# Designing an antibody against a muconolactone isomerase domain

The binder, an antibody Fv, covers a surface where loop, helices and strands meet, mixing hydrophobic side chains with charged ones. The target is a muconolactone isomerase domain-containing protein from Actinomycetes.

Target sequence: MPTFMVIATFDPETDLPQMKSVIAEEVAQVKVLQGEGRLTSLHISSARGTVFLGILAEDAAEAQATVQTLPMAKWWAIDVYPTDQPPA

Starting binder: VH: EVQLVESGAEVKKPGSSVKVSCMASGGTLNNYAVSWVRQAPGQGLEWMGGIYPGRGKTNYAQKFQGRVTITADASTSTVYMELSSLRSEDTAVYYCARLFLIISIGSIYAALDVWGQGTTVTVSS VL: QSALTQPASLSGSPGQSITISCSGSSSYMGDYALVSWYQQHPGKAPKLIIYDVSKRPSGVSDRLSGSKSGTTASLTISGLQAEDEADYYCSSIPSLLKSVFGGGTKLTVL

Predicted structure:
Amino acid sequence: MPTFMVIATFDPETDLPQMKSVIAEEVAQVKVLQGEGRLTSLHISSARGTVFLGILAEDAAEAQATVQTLPMAKWWAIDVYPTDQPPA
Amino acid sequence: EVQLVESGAEVKKPGSSVKVSCMASGGTLNNYAVSWVRQAPGQGLEWMGGIYPGRGKTNYAQKFQGRVTITADASTSTVYMELSSLRSEDTAVYYCARLFLIISIGSIYAALDVWGQGTTVTVSS
Amino acid sequence: QSALTQPASLSGSPGQSITISCSGSSSYMGDYALVSWYQQHPGKAPKLIIYDVSKRPSGVSDRLSGSKSGTTASLTISGLQAEDEADYYCSSIPSLLKSVFGGGTKLTVL
């Protein structure tokens, strides 16, 4: 099953208090996805307003749908990248 | 530690423009939002606008819309604020300030954690 | 006509505690508002003293504390000292590229 890199960026006009209000639900859903093996990596560049998610999925549509289960995803512009292992 | 160094004091005539610079020392501004905040003599702090250089985004307070332009030069880690059509009411100290932002699992907070020393702009005939 | 309302001035005696209030509409001071406080001595730039309602940056005295109830945030300074004489501003950050400030409170230590 391939790994996708999902790049999530948020608009600088994003309502920060509303994002903050769903933190507990976000943390819980991250744990669910990690426990299912669907979220394989998570990196955050706060200064660039960007979240990088490694998603194990059958195709790009499933990778996007997986990320969209996160409560904060409604504030993100989502780009999905198929990834390859570098040659040995 | 990061310090913000602003350009020197300016004396301007009504109707002209001023451009103030803000440069990071001991770090960079390229990965941070930067706000411009002014303070007229004896008055409070007034947010003018900000820039998010990594995304090429700006926002301006409605009061200054059309008169203020905020830009960034990544190669010199410098942010600029230009205010046009100056009036005597624009006499103030102009501060740049870095927005420290954390958006992570379990944490969202933001504040203006580093401030320049301020640039005095005097508008007189 | 500041977005956030603070008392214009307050005074206290050395050793006393004083509380500075900051109120605003729910859009700026509602639940989950990102509230900060700044201290400004005469002729100096503002300095961040409280962020996220109640957190202190490194190097800020534990005599300074913040809280919020409803749409009112509060900064409390205990054990007042002469160095606490300054202007104090509350601020709210509704988005990355928008900050609003209170009108400021001049604190005098008598």

All structures and outcomes here are computed predictions, not experimental measurements. Binder residues carry VH or VL, numbered sequentially along each chain; other residues are the target's. Each step modifies the parent sequence, the best design so far, which is replaced only when a variant improves on it.

## Step 1

Problem: How does VL I93V affect the predicted favourability of binding?

Solution: It is essentially unaffected. Both side chains at this CDR-L3 position only graze L16 and P17, so losing a methyl group probably costs little.

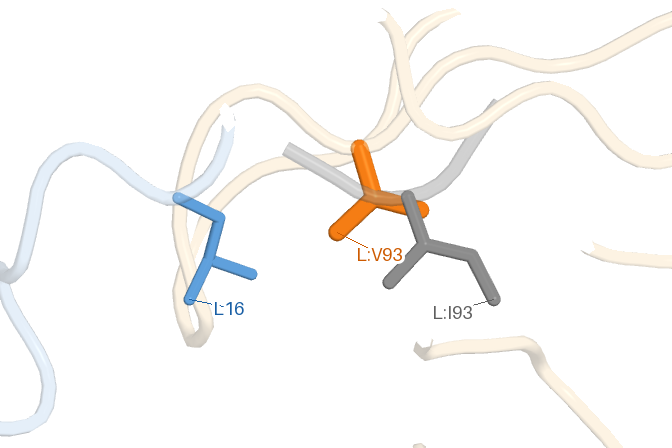
VL I93V beside target L16, with the old side chain gray, the new one orange and the target blue. In every panel, a dashed line is a polar contact in that particular model; only those that persist from model to model count as bonds in the text.

## Step 2

Problem: Say we introduce VL L34K and VL P94Y. Gain, loss or no real change in predicted binding?

Solution: A large loss. In the parent, VL L34 in CDR-L1 rests on L16 and P17, while VL P94 in CDR-L3 hydrogen-bonds to L16, backbone to backbone. The variant cannot be placed reliably, so its contacts offer no explanation.

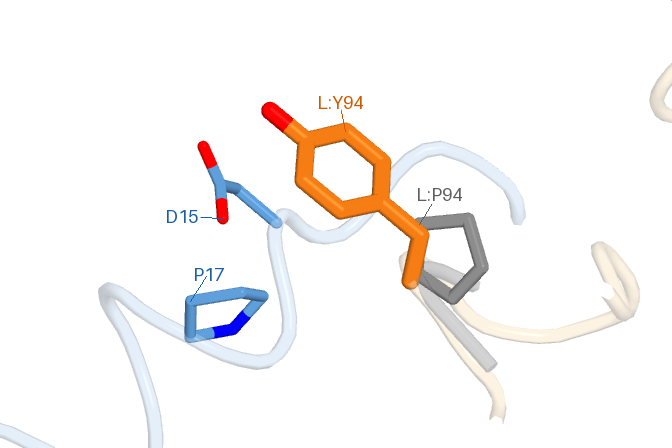
VL P94Y with target D15 and P17.

## Step 3

Problem: Are VH I102S and VH S104A predicted to harm or help the complex?

Solution: Neither. In CDR-H3, VH 102 remains marginal to S46, while alanine at VH 104 loosens serine's contact with I44. That contact appears dispensable.

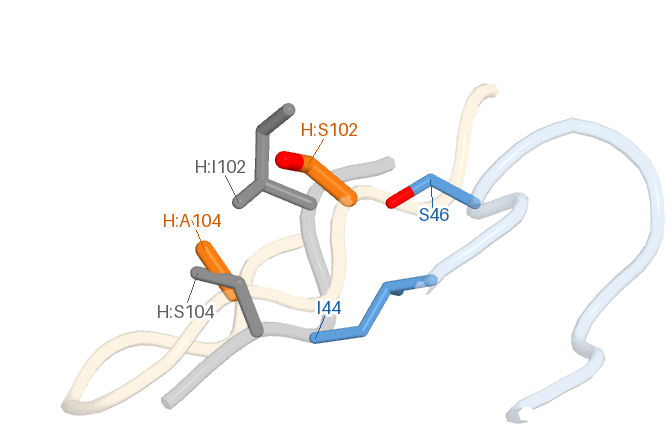
VH S104A and VH I102S with target I44 and S46.

## Step 4

Problem: Where does the variant with VH I108H and VL L96V land relative to the parent sequence?

Solution: On par, by prediction. Histidine keeps isoleucine's contacts with M19, K20 and I23 and adds M72. Valine preserves the packing on F10 and P12 and the backbone bond to P12, so the smaller hydrophobe seems sufficient.

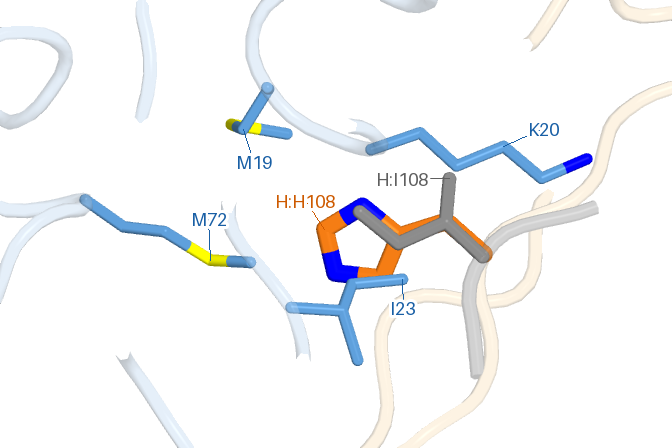
VH I108H with target M19, K20, I23 and M72.

## Step 5

Problem: What do VH G106L and VL P94L do to the computed favourability of binding?

Solution: It goes up, and both carry forward. VH 106 still only skims I23 and V27, and VL 94 keeps its backbone bond to L16. In CDR-H2, however, VH R55 gains contact with P12 and VH K57 a salt bridge to D11. Replacing glycine and proline may reshape the loops, but neither change can be credited alone.

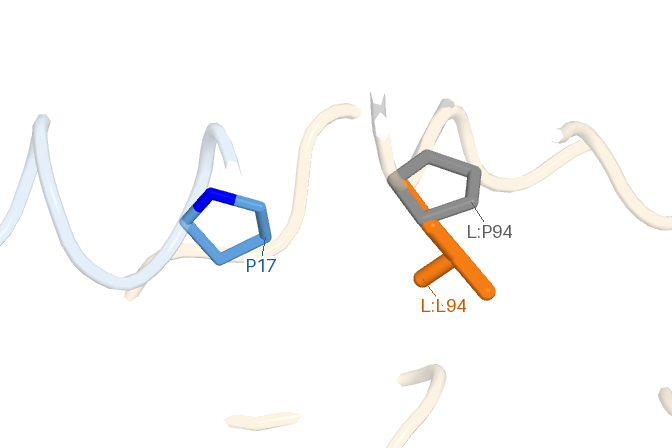
VL P94L with target P17.

## Step 6

Problem: Say we engineer in VH L101Q. Is the prediction a gain, a loss or no real change?

Solution: A gain, giving a new parent sequence. Leucine lay against F10; glutamine lies against A47 and hydrogen-bonds to its backbone. Nearby, VH I102 settles on S46, while VH I103 reaches G49 and now bonds to the backbone of S46. An amide probably suits this exposed backbone better than a hydrocarbon does.

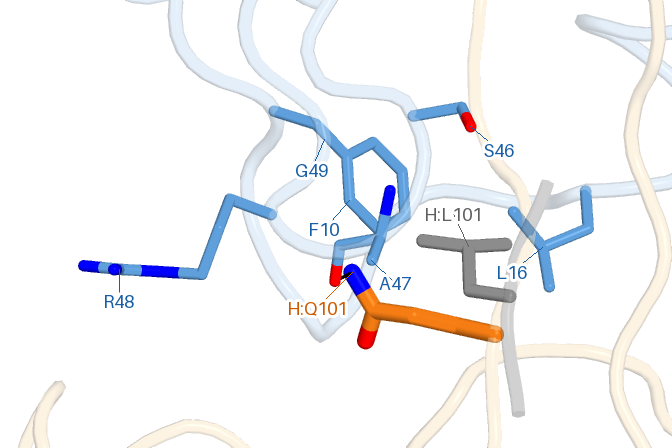
VH L101Q with target F10, L16 and S46 through G49.

## Step 7

Problem: Is VL Y32D expected to be harmful or helpful?

Solution: Roughly neutral. Aspartate meets P17, K20 and S21 just as tyrosine does, suggesting that this CDR-L1 position needs no aromatic ring.

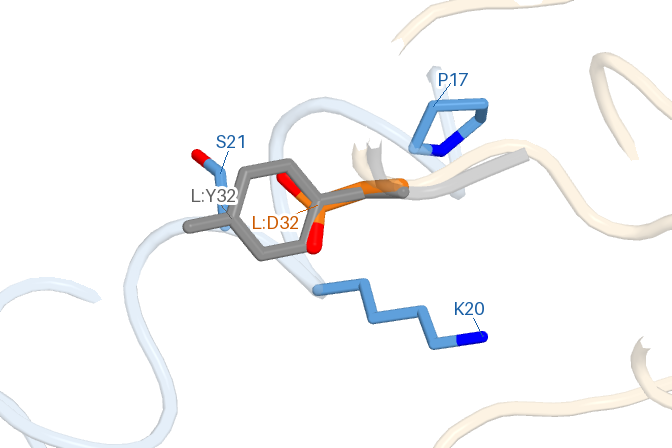
VL Y32D with target P17, K20 and S21.

## Step 8

Problem: Where do VH I108G and VL L94R place the design relative to its parent?

Solution: Above it in predicted binding, so both are kept. Glycine gives up isoleucine's packing on L16, M19, K20 and I23 but makes a backbone hydrogen bond to K20. Arginine retains the bond to L16 and adds a salt bridge to D15.

VH I105 gains M72 and W76, although VH Q101 loses its bond to A47. Removing bulk may let CDR-H3 settle differently, but this step cannot separate the changes.

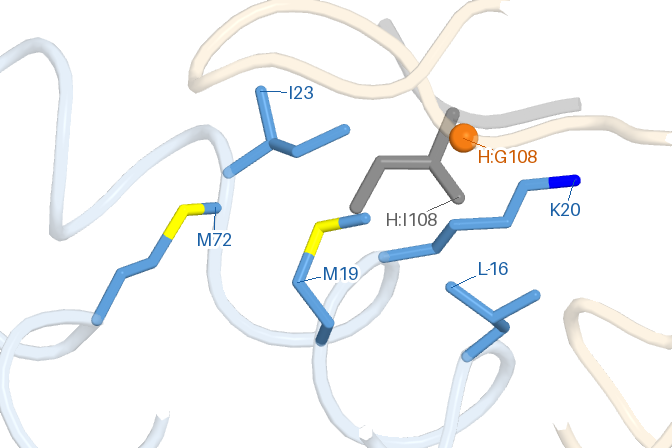
VH I108G with target L16, M19, K20, I23 and M72.

## Step 9

Problem: How does predicted binding respond to VH R55W and VL R94Y?

Solution: It falls sharply. Tryptophan keeps T9 and reaches R48 and G49, but loses arginine's contact with P12 and hydrogen bond to the F10 backbone. Tyrosine forfeits the D15 salt bridge. VH N31 also leaves R48, and VH Y52 leaves P12. Either bulky ring could be disturbing the fit.

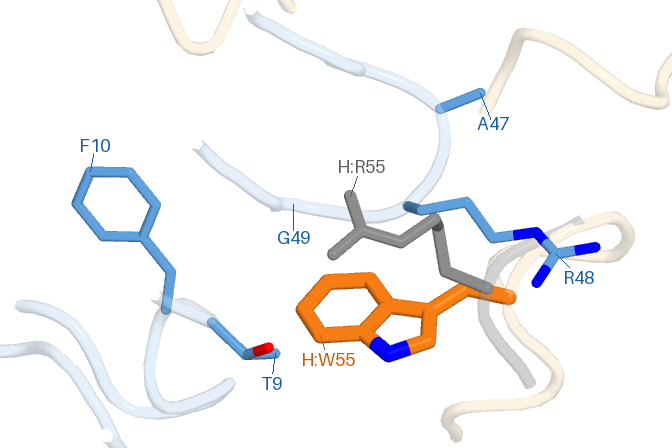
VH R55W with target T9, F10, A47, R48 and G49, the old binder laid onto the new pose.

## Step 10

Problem: Suppose we make VH I105M and VL L34E. Predicted gain, loss or no real change?

Solution: No real change. Methionine keeps E26, L42 and W76, trading I44 and M72 for V51, so this mostly hydrophobic patch seems to accept either shape. Glutamate withdraws from L16 and P17 and only brushes K20, which loses its salt bridge to VL D52.

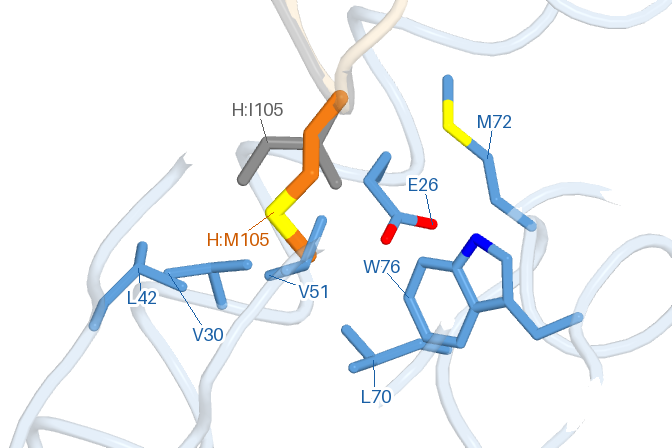
VH I105M with target E26, V30, L42, V51, L70, M72 and W76.

## Step 11

Problem: In the model, do VL Y32L and VL R94K harm or help?

Solution: Neither. Leucine covers P17, K20 and S21 as tyrosine does, and lysine preserves arginine's charge and its salt bridge to D15. The bond from VH G108 to K20 disappears without evident cost.

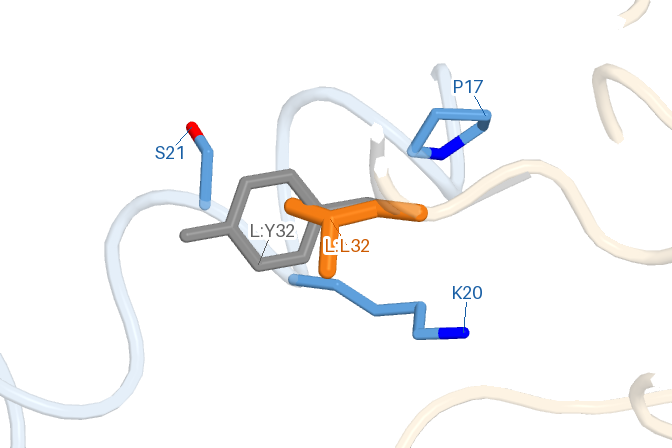
VL Y32L with target P17, K20 and S21.

## Step 12

Problem: Where does VH I102S alone land against the parent sequence?

Solution: It is predicted to be level. Serine turns a glancing contact with S46 into a hydrogen bond. Such a bond may merely replace one to water, which would explain the lack of gain.

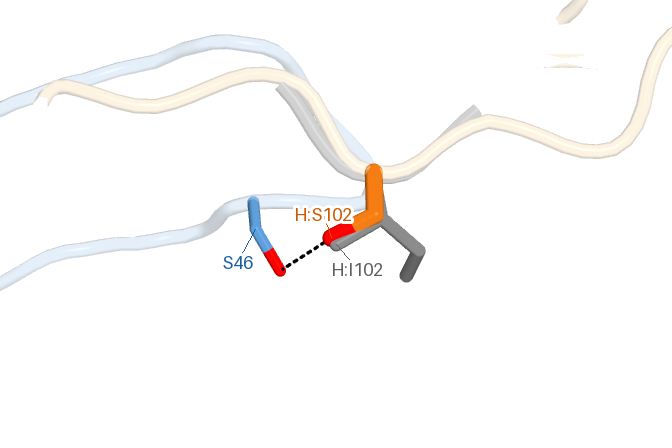
VH I102S with target S46.

## Step 13

Problem: How do VL D31N and VL L97R affect the modelled favourability of binding?

Solution: It drops steeply. VL 31 remains peripheral to P17. Arginine keeps leucine's contact with P12 and adds a salt bridge to E13. These contacts do not explain the loss, but they caution against judging a design by its new salt bridges.

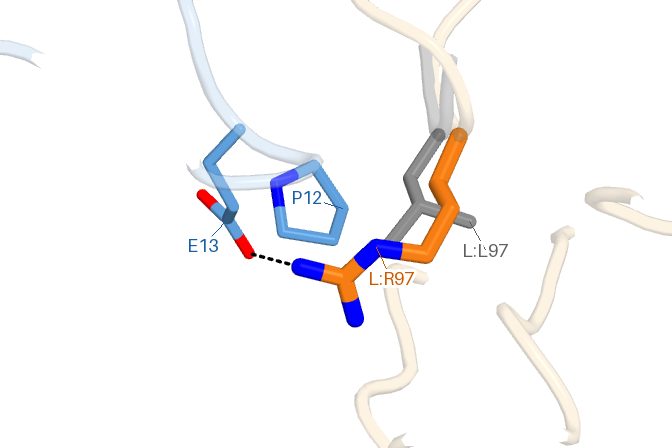
VL L97R with target P12 and E13.

## Step 14

Problem: Say we put leucine back with VL R94L. Gain, loss or no real change in the prediction?

Solution: No real change. The D15 salt bridge goes, while the backbone bond to L16 stays. Since this undoes one change from step 8 without penalty, VH I108G probably supplied most of that improvement.

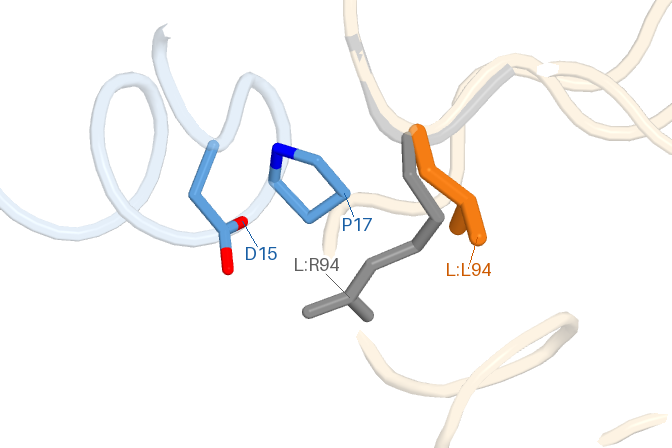
VL R94L with target D15 and P17.

## Step 15

Problem: Are VH I103V and VL S95P computed to be harmful or helpful?

Solution: Very harmful. Valine still touches F10 and L16, but isoleucine's backbone bond to S46 is gone. Proline contacts D15 where serine contacted E13. VH N31 leaves R48, and VH R55 swaps its F10 bond for salt bridges to D11 and E13. The binder seems to shift, perhaps because proline constrains CDR-L3 or valine fits less snugly.

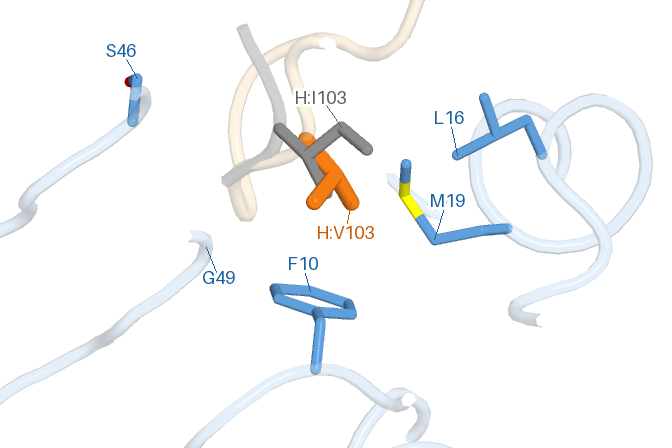
VH I103V with target F10, L16, M19, S46 and G49.

## Step 16

Problem: Where does the VL D31S variant stand relative to the parent?

Solution: On par in predicted binding. Both residues sit at the fringe near P17. The negative charge thus seems unnecessary, which points to VL L97R as the likelier cause of the loss in step 13.

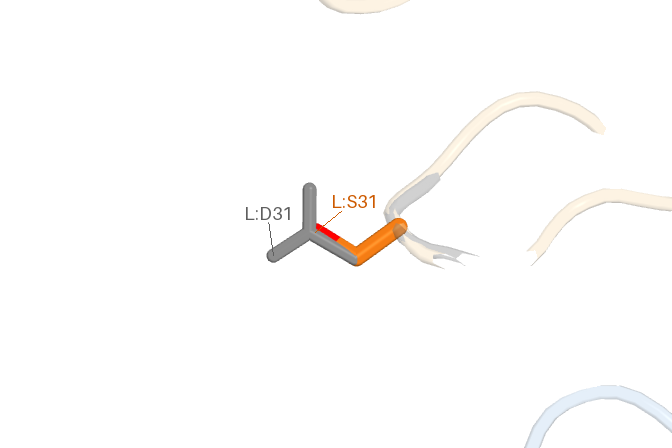
VL D31S, with no target residue close enough to be drawn.

## Step 17

Problem: What happens to predicted binding with VL D52Y and VL S95G?

Solution: It goes far down. In CDR-L2, tyrosine replaces the salt bridge to K20 with simple packing. Glycine loses serine's contact with E13 and only grazes P12, T14 and L16, while VL L97 leaves P12. Step 10 tolerates losing the same salt bridge, so a looser CDR-L3 is a plausible cause, though tyrosine's bulk could also matter.

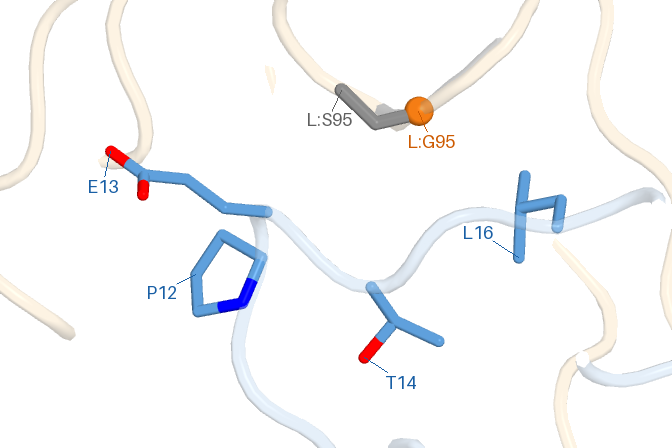
VL S95G with target P12, E13, T14 and L16.

## What this target wants

The best design comes from step 8 and carries VH L101Q, VH G106L, VH I108G and VL P94R. It is predicted to bind far better than the starting design, with a confidently modelled interface.

Final binder: VH: EVQLVESGAEVKKPGSSVKVSCMASGGTLNNYAVSWVRQAPGQGLEWMGGIYPGRGKTNYAQKFQGRVTITADASTSTVYMELSSLRSEDTAVYYCARLFQIISILSGYAALDVWGQGTTVTVSS VL: QSALTQPASLSGSPGQSITISCSGSSSYMGDYALVSWYQQHPGKAPKLIIYDVSKRPSGVSDRLSGSKSGTTASLTISGLQAEDEADYYCSSIRSLLKSVFGGGTKLTVL

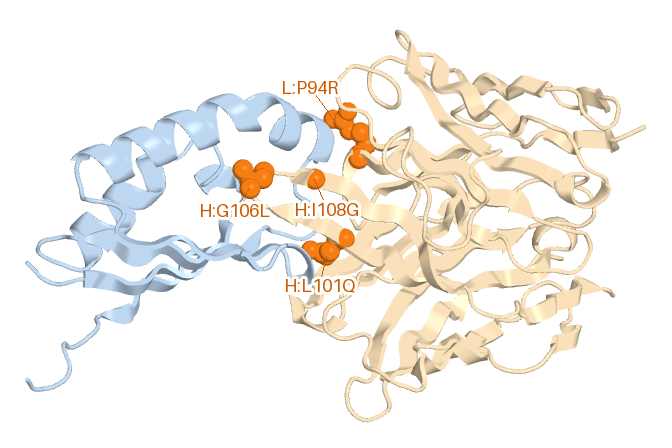
The final complex, target pale blue and binder pale orange, with changed side chains as orange spheres.

In CDR-H3, the predictions favor hydrophobic side chains at VH 103, against F10 and L16, and VH 105, against L42 and W76, with a backbone bond from VH 103 to S46. They prefer glutamine at VH 101 and, probably, glycine at VH 108. Leucine at VH 106 lies against I44, though its own contribution is untested.

Around the target's loop, they favor keeping VH R55 and VH K57 beside F10 and D11, VL S95 beside E13, and hydrophobes at VL 96 and VL 97 on P12. VL 94 bonds to L16 through its backbone and accepts arginine, lysine or leucine. VH N31 meets R48 and VL D52 meets K20, while VL 31, VL 32 and VH 102 look tolerant.

The predictions argue most against tyrosine at VL 94 and proline or glycine at VL 95, and also against VL L97R. VH R55W, VH I103V, VL L34K and VL D52Y deserve caution too. Each of these appears only alongside another change, so none is individually shown to cause a loss.